# Mutations in a nanobody designed against Ycf3

The target was photosystem I assembly protein Ycf3 from Cyanidium caldarium.

Target sequence: MPRSQKNDNFIDKTFSIIADLIVKILPTNKESKEAFYYYKDGMAAQSEGEYAEALACYYQALKIEKDPMDKSFILYNIGLIQASNGQHARALEYYHESLKFNPNLVQALNNIAVIYHYYGNKLFEQSKLQEAKLMFDKASNYWRKAIKLAPYNYIEAQNWLKITGRITEDIML

Starting nanobody, numbered sequentially along the chain: EVQLVESGGGLVQPGRSLTLSCAASGFISGTSLMGWYRQAPGKQRELVALIDGEGTSYADSVKGRFTISRDNAKNSIYLQMNSLRPEDTALYYCAKEEVIFDEDEPRIIYYWGQGTQVTVSS

Backbone model:
């Protein structure tokens, strides 16, 4: 149900939470403050739906930013814009790039799973059962990783994994 | 156009190990979905293992015995097959899977190699 509509509202709410967590307050040098300024402007533009402006700000921030953790957050936000524009293949590319800098960014893991689950449902509705299973298996892999890192989050995903028989011992413990 | 070349097949005794390799020509993103499939005589081709940027998955029949891995620098994937059984005898194919993320017409396009034969004598 939460993903049966044409929207990425679940992703947008996750993005808001991530934005609050990403703010790095320790501007110990000019470059860190400058990158943060672009990042903040990018987030403001994104929240208003000004995606072209948001992307321009994020690319400037990414050009300056040296901290791999902050790079991962910028790349993740670019991925959110791509997903909002229906460019799900490109969103996955940015989420994976974000994970290269921060493998524990659970929001990126979740959003990858959400995309695969969404297309798994689409394939299932078209009676492409083998292909749907492939997508559901991929979603399961990414959700298991996210849940292992954040076991008290993603309750709907945990329930889906249990109901579909995709729970593994590594996340039961 | 992507071309895939499998190698490493052969005749082995039950309980032994074998490593399959698949080299890809052309661009393969580190997040591309790659995998191994197999087809035994008279049977349909079946999924064995998948790998993408961060995840792996396996058919139930091979879990715990087979391991898929990727070396992006060599543009290659591998299948380590341990504790081989006669029922693992098959022609093993490397595949690249391209998911078309179209909301109206989602589909998966497959690029296949020629296959490498694995025979486990009983």
């Amino acid at each position: 149900m939460p993903r049966s509509q044409k929207n990425d509202n679940f992703i947008d709410k996750t993005f808001s939470i991530i934005a609050d967590l990403i703010v790095k307050i320790l501007p110990t040098n000019k470059e860190s403050k400058e990158a943060f300024y672009y990042y903040k402007d990018g987030m403001a533009a994104q929240s208003e739906g000004e995606y072209a402006e948001a992307l321009a700000c994020y690319y400037q921030a990414l050009k300056i930013e040296k901290d791999p953790m902050d790079k991962s957050f910028i790349l993740y936000n670019i991925g959110l814009i791509q997903a909002s524009n229906g460019q799900h293949a490109r969103a996955l590319e940015y989420y994976h790039e974000s994970l290269k800098f921060n493998p524990n960014l659970v929001q990126a893991l979740n959003n990858i799973a959400v995309i695969y689950h969404y297309y798994g449902n689409k394939l299932f509705e078209q009676s492409k059962l083998q292909e749907a299973k492939l997508m559901f298996d991929k979603a399961s892999n990414y959700w298991r990783k996210a849940i292992k890192l954040a076991p008290y989050n993603y309750i709907e995903a945990q329930n889906w994994l249990k109901i579909t028989g995709r729970i593994t011992e590594d996340i039961m413990l | 156009e992507v071309q895939l070349v499998e190698s490493g097949g052969g005749l082995v005794q039950p309980g032994r190990s074998l490593t399959l390799s698949c080299a890809a020509s052309g661009f393969i993103s580190g997040t591309s979905l790659m995998g191994w499939y197999r087809q035994a005589p008279g049977k349909q081709r079946e999924l064995v293992a998948l790998i993408d940027g961060e995840g792996t998955s396996y058919a139930d029949s091979v879990k715990g015995r087979f391991t898929i891995s990727r070396d992006n620098a060599k543009n290659s994937i591998y299948l380590q097959m341990n504790s081989l059984r006669p029922e693992d005898t098959a022609l093993y194919y490397c595949a690249k899977e391209e998911v078309i993320f179209d909301e109206d017409e989602p589909r998966i396009i497959y690029y296949w190699g020629q296959g490498t034969q694995v025979t486990v004598s009983s």

All structures and binding outcomes described here were predicted by computation, and none was measured in an experiment.

## Trial 1: Asp102→Val

Asp102, in the binder's CDR3 loop, only grazed target Tyr119 and was replaced with valine. The mutant scored far below the starting sequence, which remained the working design. No reliable pose emerged, a loss that so faint a contact did not explain.

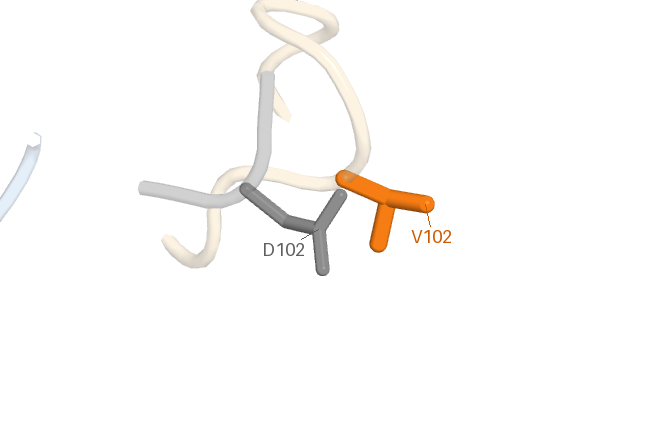
Asp102→Val, with the old binder overlaid on the new pose, the old side chain gray and the new orange; target residues, otherwise blue, are too distant to draw. Throughout, dashed lines are the polar contacts of just the one model drawn; the text follows the consensus of the predictions, so the two can differ.

## Trial 2: Asp102→Phe

The same aspartate, at the edge of target Tyr119, became phenylalanine. By the model, this variant was far less likely to bind, and it could not be placed with confidence. Since both a small and a large hydrophobic replacement had failed, aspartate may have supported the loop's shape or solvation.

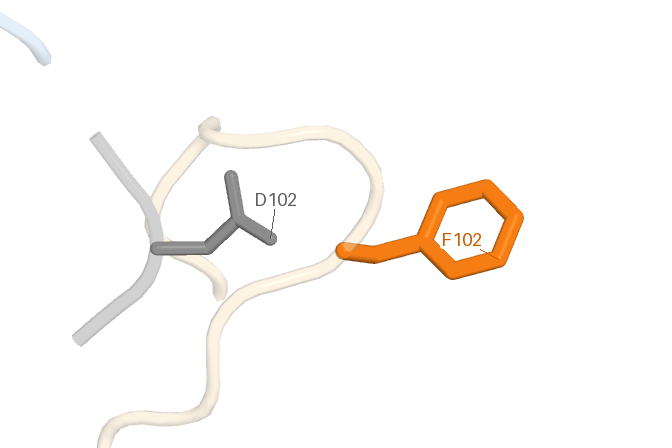
Asp102→Phe, with the old binder overlaid on the new pose and no target residue within drawing distance.

## Trial 3: Glu54→Tyr

Tyrosine replaced CDR2 Glu54, which lay against target His96, Leu99 and Tyr142 and made a backbone hydrogen bond to Lys145. The result was probably inferior by the score and was not kept. The ring reached target Pro103 and Leu109, but binder Asp52 lost its salt bridge to target Lys138, which perhaps outweighed the added packing.

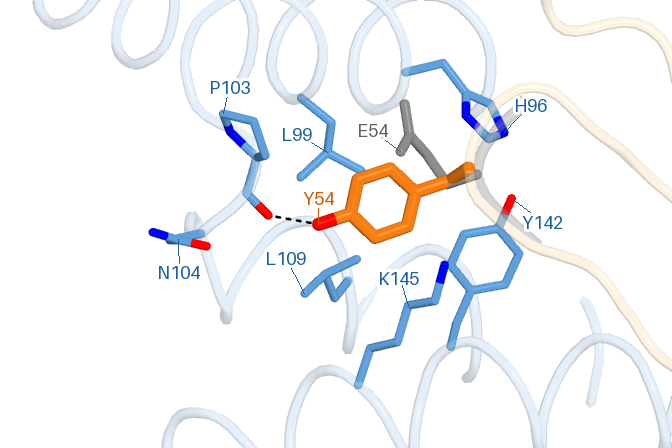
Glu54→Tyr among target His96, Leu99, Pro103, Leu109, Tyr142 and Lys145.

## Trial 4: Phe101→Trp

CDR3 Phe101, nestled among target His88, Ala89, Leu92, Ile115, Tyr116 and Tyr119, was enlarged to tryptophan. The variant scored far below the working design and had no dependable pose. The larger ring may have been hard to seat in this largely hydrophobic pocket, at least with the rest of the binder unchanged.

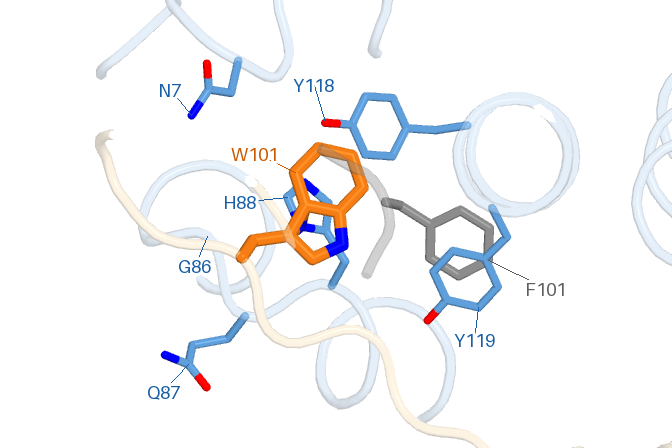
Phe101→Trp near target His88, Tyr118 and Tyr119, with the old binder overlaid on the new pose.

## Trial 5: Asp52→Glu

CDR2 Asp52, which formed a salt bridge with target Lys138 and both touched and hydrogen-bonded to Tyr142, was lengthened to glutamate. This mutant was more likely to bind, by the model, and became the working design.

The pose shifted. Glu52 gave up Tyr142 but kept the salt bridge, and binder Glu97 formed another with Lys138. Better pairing of charges around this lysine plausibly repaid the packing lost elsewhere.

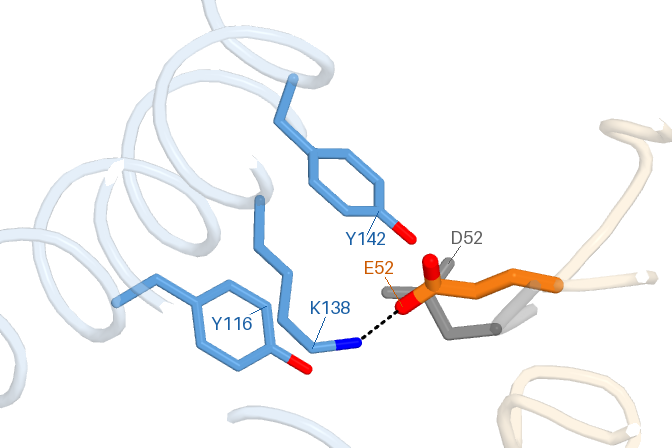
Asp52→Glu with target Tyr116, Lys138 and Tyr142.

## Trial 6: Ile28→Thr, Phe101→Trp, Asp102→Glu and Ile108→Val

Binder Ile28, which had no stable contact, became threonine, the pocket residue Phe101 became tryptophan, and the peripheral Asp102 became glutamate. Ile108, resting on target Glu131, Leu134 and Met135, became valine. The combination was far inferior by the score and yielded no trustworthy pose. Positions 101 and 102 had each been sensitive alone, but neither could be singled out here.

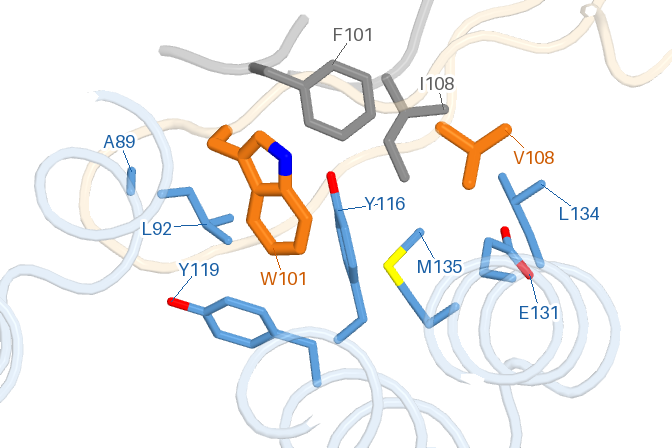
Phe101→Trp and Ile108→Val near target Leu92, Tyr119, Glu131 and Met135, with the old binder overlaid on the new pose.

## Trial 7: Glu97→Asp and Arg107→Thr

In CDR3, Glu97, paired with target Lys138, was shortened to aspartate, and Arg107, which brushed target Glu131, became threonine. The pair scored below the working design. Asp97 kept its salt bridge and touched target Leu134, but binder Glu52 lost its own bridge, and binder Phe101 lost contact with target Ile115. The shorter acid may have pulled the interface out of register.

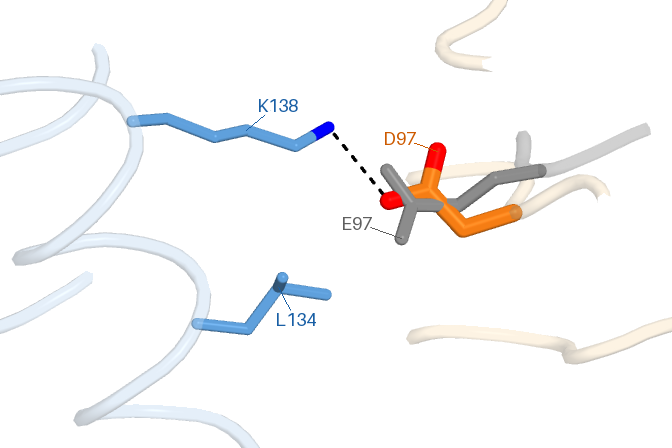
Glu97→Asp with target Leu134 and Lys138.

## Trial 8: Phe101→Trp and Glu103→Asn

Tryptophan replaced binder Phe101 in the hydrophobic pocket, while asparagine replaced Glu103, a hydrogen-bond partner of target Tyr118. Binding was far less likely by the model, which found no convincing pose. Removing the nearby negative charge evidently did not make the tryptophan acceptable.

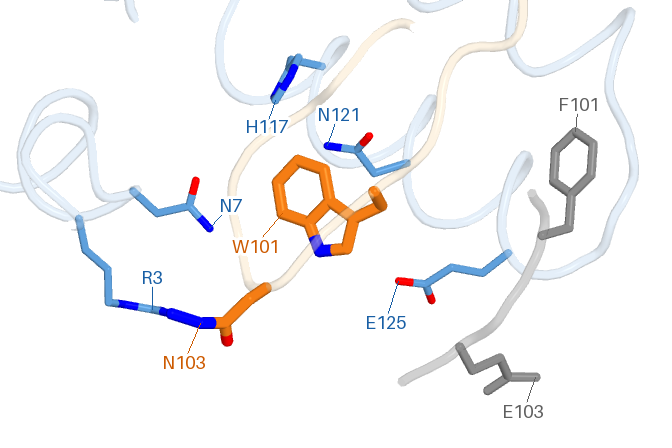
Phe101→Trp and Glu103→Asn near target His117, Asn121 and Glu125, with the old binder overlaid on the new pose.

## Trial 9: Leu33→Gln, Gly55→Val, Phe101→Trp and Ile108→Val

CDR1 Leu33, which skimmed target Lys138, became glutamine, and CDR2 Gly55, by then without a steady partner, became valine. In CDR3, the pocket residue Phe101 became tryptophan, and Ile108, on target Glu131, Leu134 and Met135, became valine. Together they scored above the working design, and all were carried forward.

Gln33 lay against target Lys138, Val55 against Tyr142 and Lys145, and Val108 against Glu131 and Met135. Trp101 occupied the pocket, while binder Glu52 gained contact with target His96 and a hydrogen bond to Tyr142. Trial 6 had also included Trp101 and Val108, so their surroundings apparently mattered: Gln33, Val55 or the retention of Ile28 and Asp102 could have made the difference.

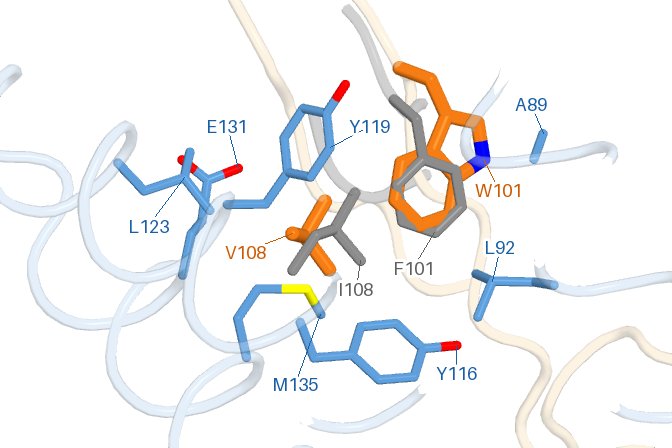
Phe101→Trp and Ile108→Val with target Ala89, Leu92, Tyr116, Tyr119, Glu131 and Met135.

## Trial 10: Val55→Ile

Binder Val55, seated on target Tyr142 and Lys145, was extended to isoleucine. By the score, the mutant was inferior. It additionally reached target Leu99, but binder Glu103 lost its hydrogen bonds to target Tyr118 and Tyr119, suggesting that extra bulk in CDR2 disturbed the placement of CDR3.

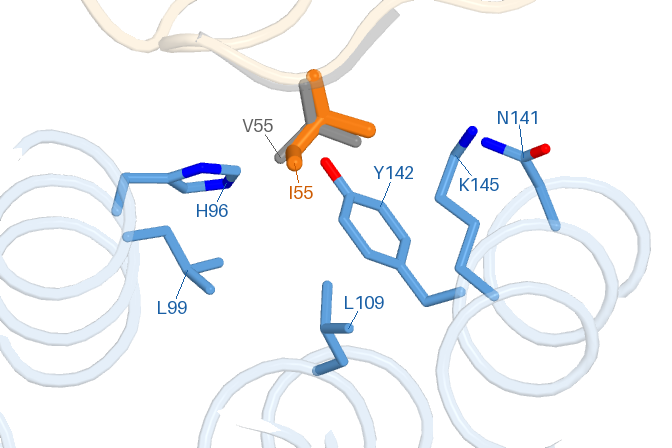
Val55→Ile with target Leu99, Tyr142 and Lys145.

## Trial 11: Thr31→Phe and Glu52→Ile

Phenylalanine replaced CDR1 Thr31, which touched target His96, and isoleucine replaced Glu52, which bonded to target His96, Tyr116, Tyr142 and Lys138. The variant scored far below the working design, with no credible pose. Isoleucine could supply neither the salt bridge nor the side-chain hydrogen bonds, a likely cause, although the bulky Phe31 may have contributed.

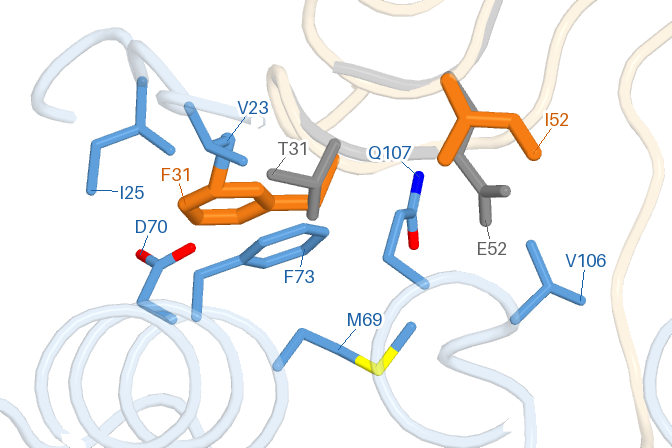
Glu52→Ile and Thr31→Phe near target Met69, Asp70 and Phe73, with the old binder overlaid on the new pose.

## Trial 12: Thr56→Ile and Ser57→Asp

CDR2 Thr56, whose backbone bonded to target Lys145, became isoleucine, and Ser57, lightly touching target Asn141 and Lys145, became aspartate. The variant scored about level with the working design, which was retained. The backbone bond survived, consistent with its needing no particular side chain. Asp57 hydrogen-bonded to Asn141, but binder Gln33 lost its packing against target Lys138, so gains and losses may have cancelled.

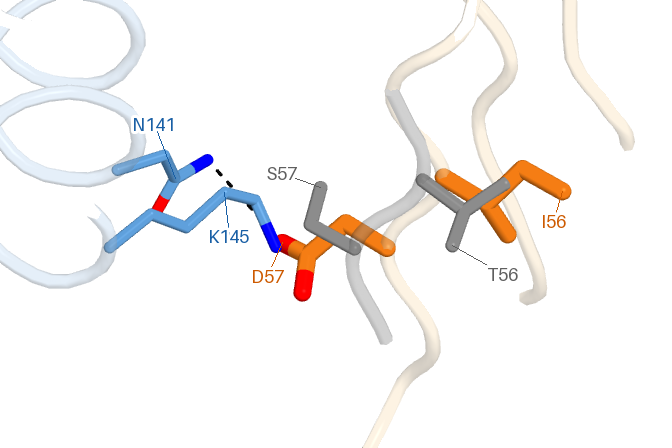
Ser57→Asp and Thr56→Ile with target Asn141 and Lys145.

## Trial 13: Glu103→Asp and Tyr110→Leu

Binder Glu103, hydrogen-bonded to target Tyr118, Tyr119 and, through its backbone, Lys122, became aspartate. Tyr110, against target Leu134, became leucine. By the model, binding was about as likely as before, and neither mutation was kept. Asp103 held only the Tyr119 bond, while Leu110 still covered Leu134. A new hydrogen bond from binder Gln33 to target Lys138 possibly helped compensate.

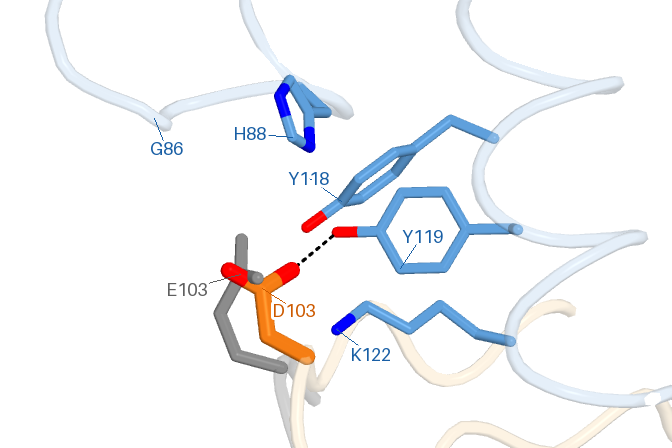
Glu103→Asp with target Tyr118, Tyr119 and Lys122.

## Trial 14: Glu97→Asp and Asp102→Ile

Aspartate replaced binder Glu97, which lay along target Lys138 and paired with its charge, while isoleucine replaced Asp102 near target Tyr119. This design was inferior by the score. As in trial 7, Asp97 kept its bridge while binder Glu52 lost its own, pointing to the shared mutation without isolating it. Ile102 found no lasting contact.

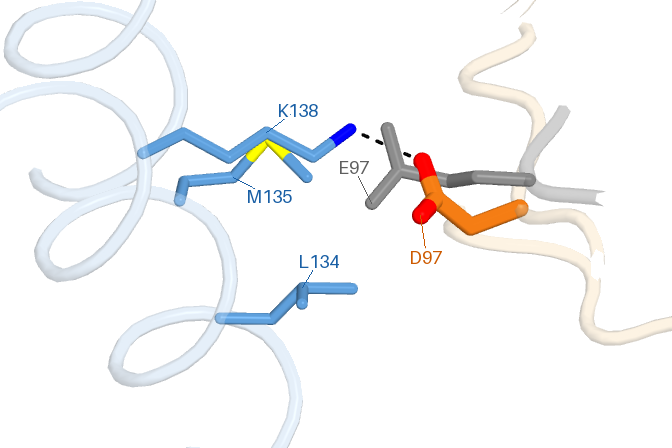
Glu97→Asp with target Leu134, Met135 and Lys138.

## Trial 15: Glu97→Asp and Glu103→Ala

Binder Glu97, the partner of target Lys138, became aspartate, and Glu103, bonded to target Tyr118, Tyr119 and Lys122, became alanine. The model rated the pair less likely to bind. Asp97 again bridged to Lys138, but Ala103 retained only the backbone bond to Lys122, and binder Thr31 moved off target His96. Either shortened side chain could have been responsible.

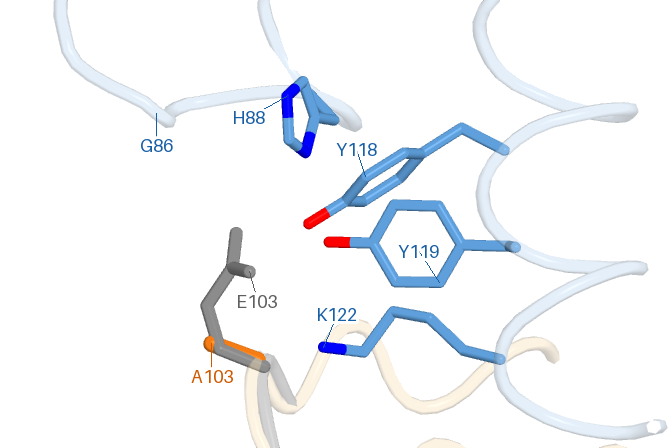
Glu103→Ala with target Tyr118, Tyr119 and Lys122.

## Trial 16: Ser57→Asn and Asp104→Asn

Asparagine replaced both binder Ser57, in marginal contact with target Asn141 and Lys145, and Asp104, whose backbone bonded to target Gln126. The result was superior by the score and became the working design. Asn57 settled against Asn141 and binder Asn104 kept the backbone bond, although Glu103 lost its bond to target Tyr119. The gain may have come from closer CDR2 packing or from reduced charge crowding in the acidic CDR3.

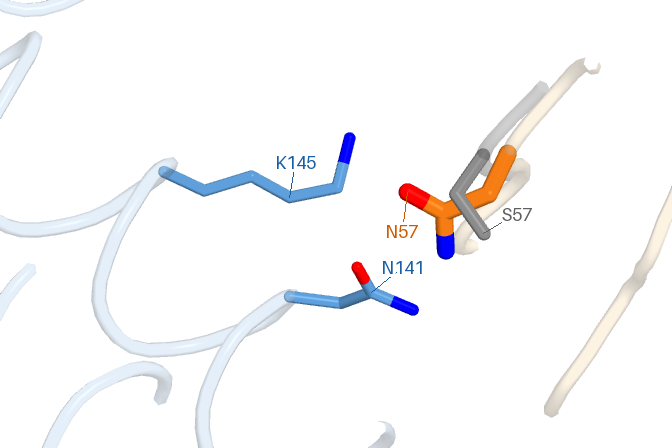
Ser57→Asn with target Asn141 and Lys145.

## Trial 17: Asn57→Gln and Pro106→Arg

Binder Asn57, against target Asn141, became glutamine. Arginine replaced CDR3 Pro106, which rested on target Tyr119 and Leu123 and made a backbone bond to Lys128. The variant was far less likely to bind by the model, and its pose was unresolved. Exchanging a rigid, nonpolar ring for a flexible cation near target lysines seemed the likelier cause, though it was not tested alone.

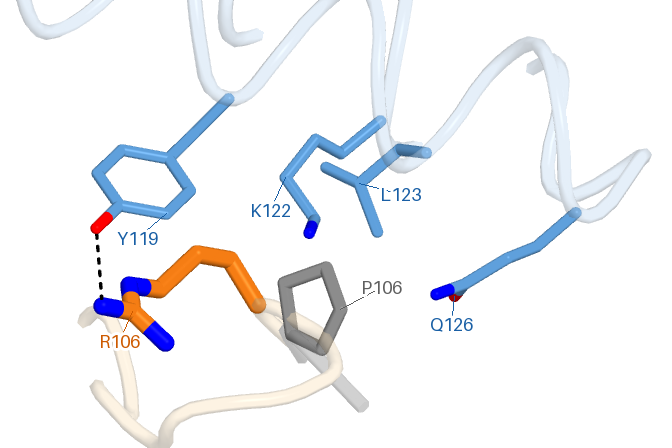
Pro106→Arg with target Tyr119, Lys122, Leu123 and Gln126.

## Trial 18: Glu103→Asp

Binder Glu103, which touched and hydrogen-bonded to target Tyr118, was shortened to aspartate. The mutant scored below the working design. Asp103 made only a backbone bond to target Lys122, and binder Pro106 lost its bond to target Lys128. Glutamate's reach therefore seemed useful here, although the same shortening had been tolerated in the different sequence of trial 13.

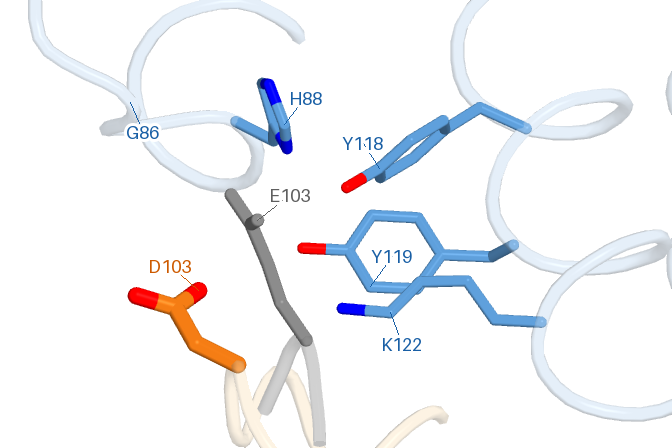
Glu103→Asp with target His88, Tyr118, Tyr119 and Lys122.

## Trial 19: Glu54→Val

Valine replaced binder Glu54, which by then leaned on target Lys100. The mutation proved inferior by the score. Val54 met target Leu99, Pro103 and Lys145, but the pose shifted and binder Glu52 lost its packing against target His96 and Tyr116. As with tyrosine in trial 3, engaging this nonpolar patch may have unsettled binder position 52.

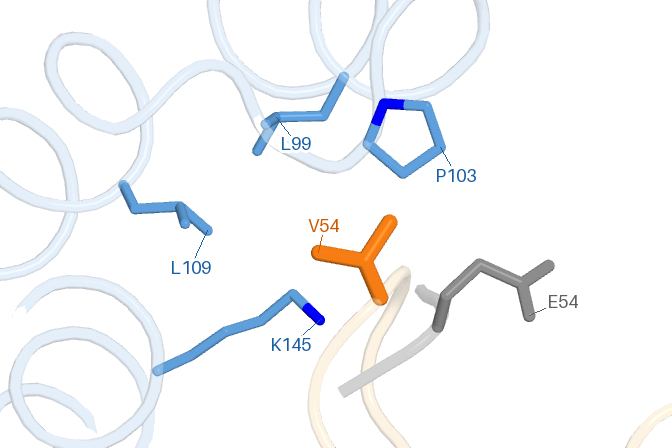
Glu54→Val near target Leu99, Pro103, Leu109 and Lys145, with the old binder overlaid on the new pose.

## The resulting design

The best design came from trial 16 and scored far above the start, with a confidently predicted interface. It carried Leu33→Gln, Asp52→Glu, Gly55→Val, Ser57→Asn, Phe101→Trp, Asp104→Asn and Ile108→Val.

Final sequence: EVQLVESGGGLVQPGRSLTLSCAASGFISGTSQMGWYRQAPGKQRELVALIEGEVTNYADSVKGRFTISRDNAKNSIYLQMNSLRPEDTALYYCAKEEVIWDENEPRVIYYWGQGTQVTVSS

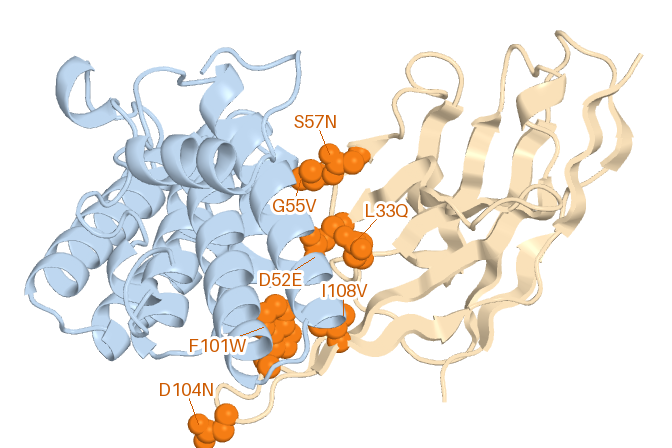
The final complex, with the target pale blue, the binder pale orange and side chains differing from the start as orange spheres.

## What the predictions favored

The predictions favored glutamates at binder positions 52 and 97, sharing target Lys138, with Glu52 also hydrogen-bonding to target Tyr116 and Tyr142. An aromatic residue at 101 filled the target pocket of Ala89, Leu92, Ile115, Tyr116 and Tyr119, though tryptophan succeeded only alongside the other mutations of trial 9.

Compact nonpolar binder residues supported these anchors: Val55 on target Tyr142, Pro106 on target Tyr119 and Leu123, and Val99 and Val108 on target Met135. At the polar margins, the model preferred Glu103 reaching target Tyr118 and, as a pair, asparagines at 57 and 104. Positions 56 and 110 appeared more tolerant.

The predictions argued against hydrophobic replacements at binder positions 54 and 102 and against enlarging Val55. On the evidence of combined mutations only, they also disfavored shortening Glu97, removing the acid at 52 and replacing Pro106 with arginine. Extra local packing tended not to help when it came at the expense of established polar contacts.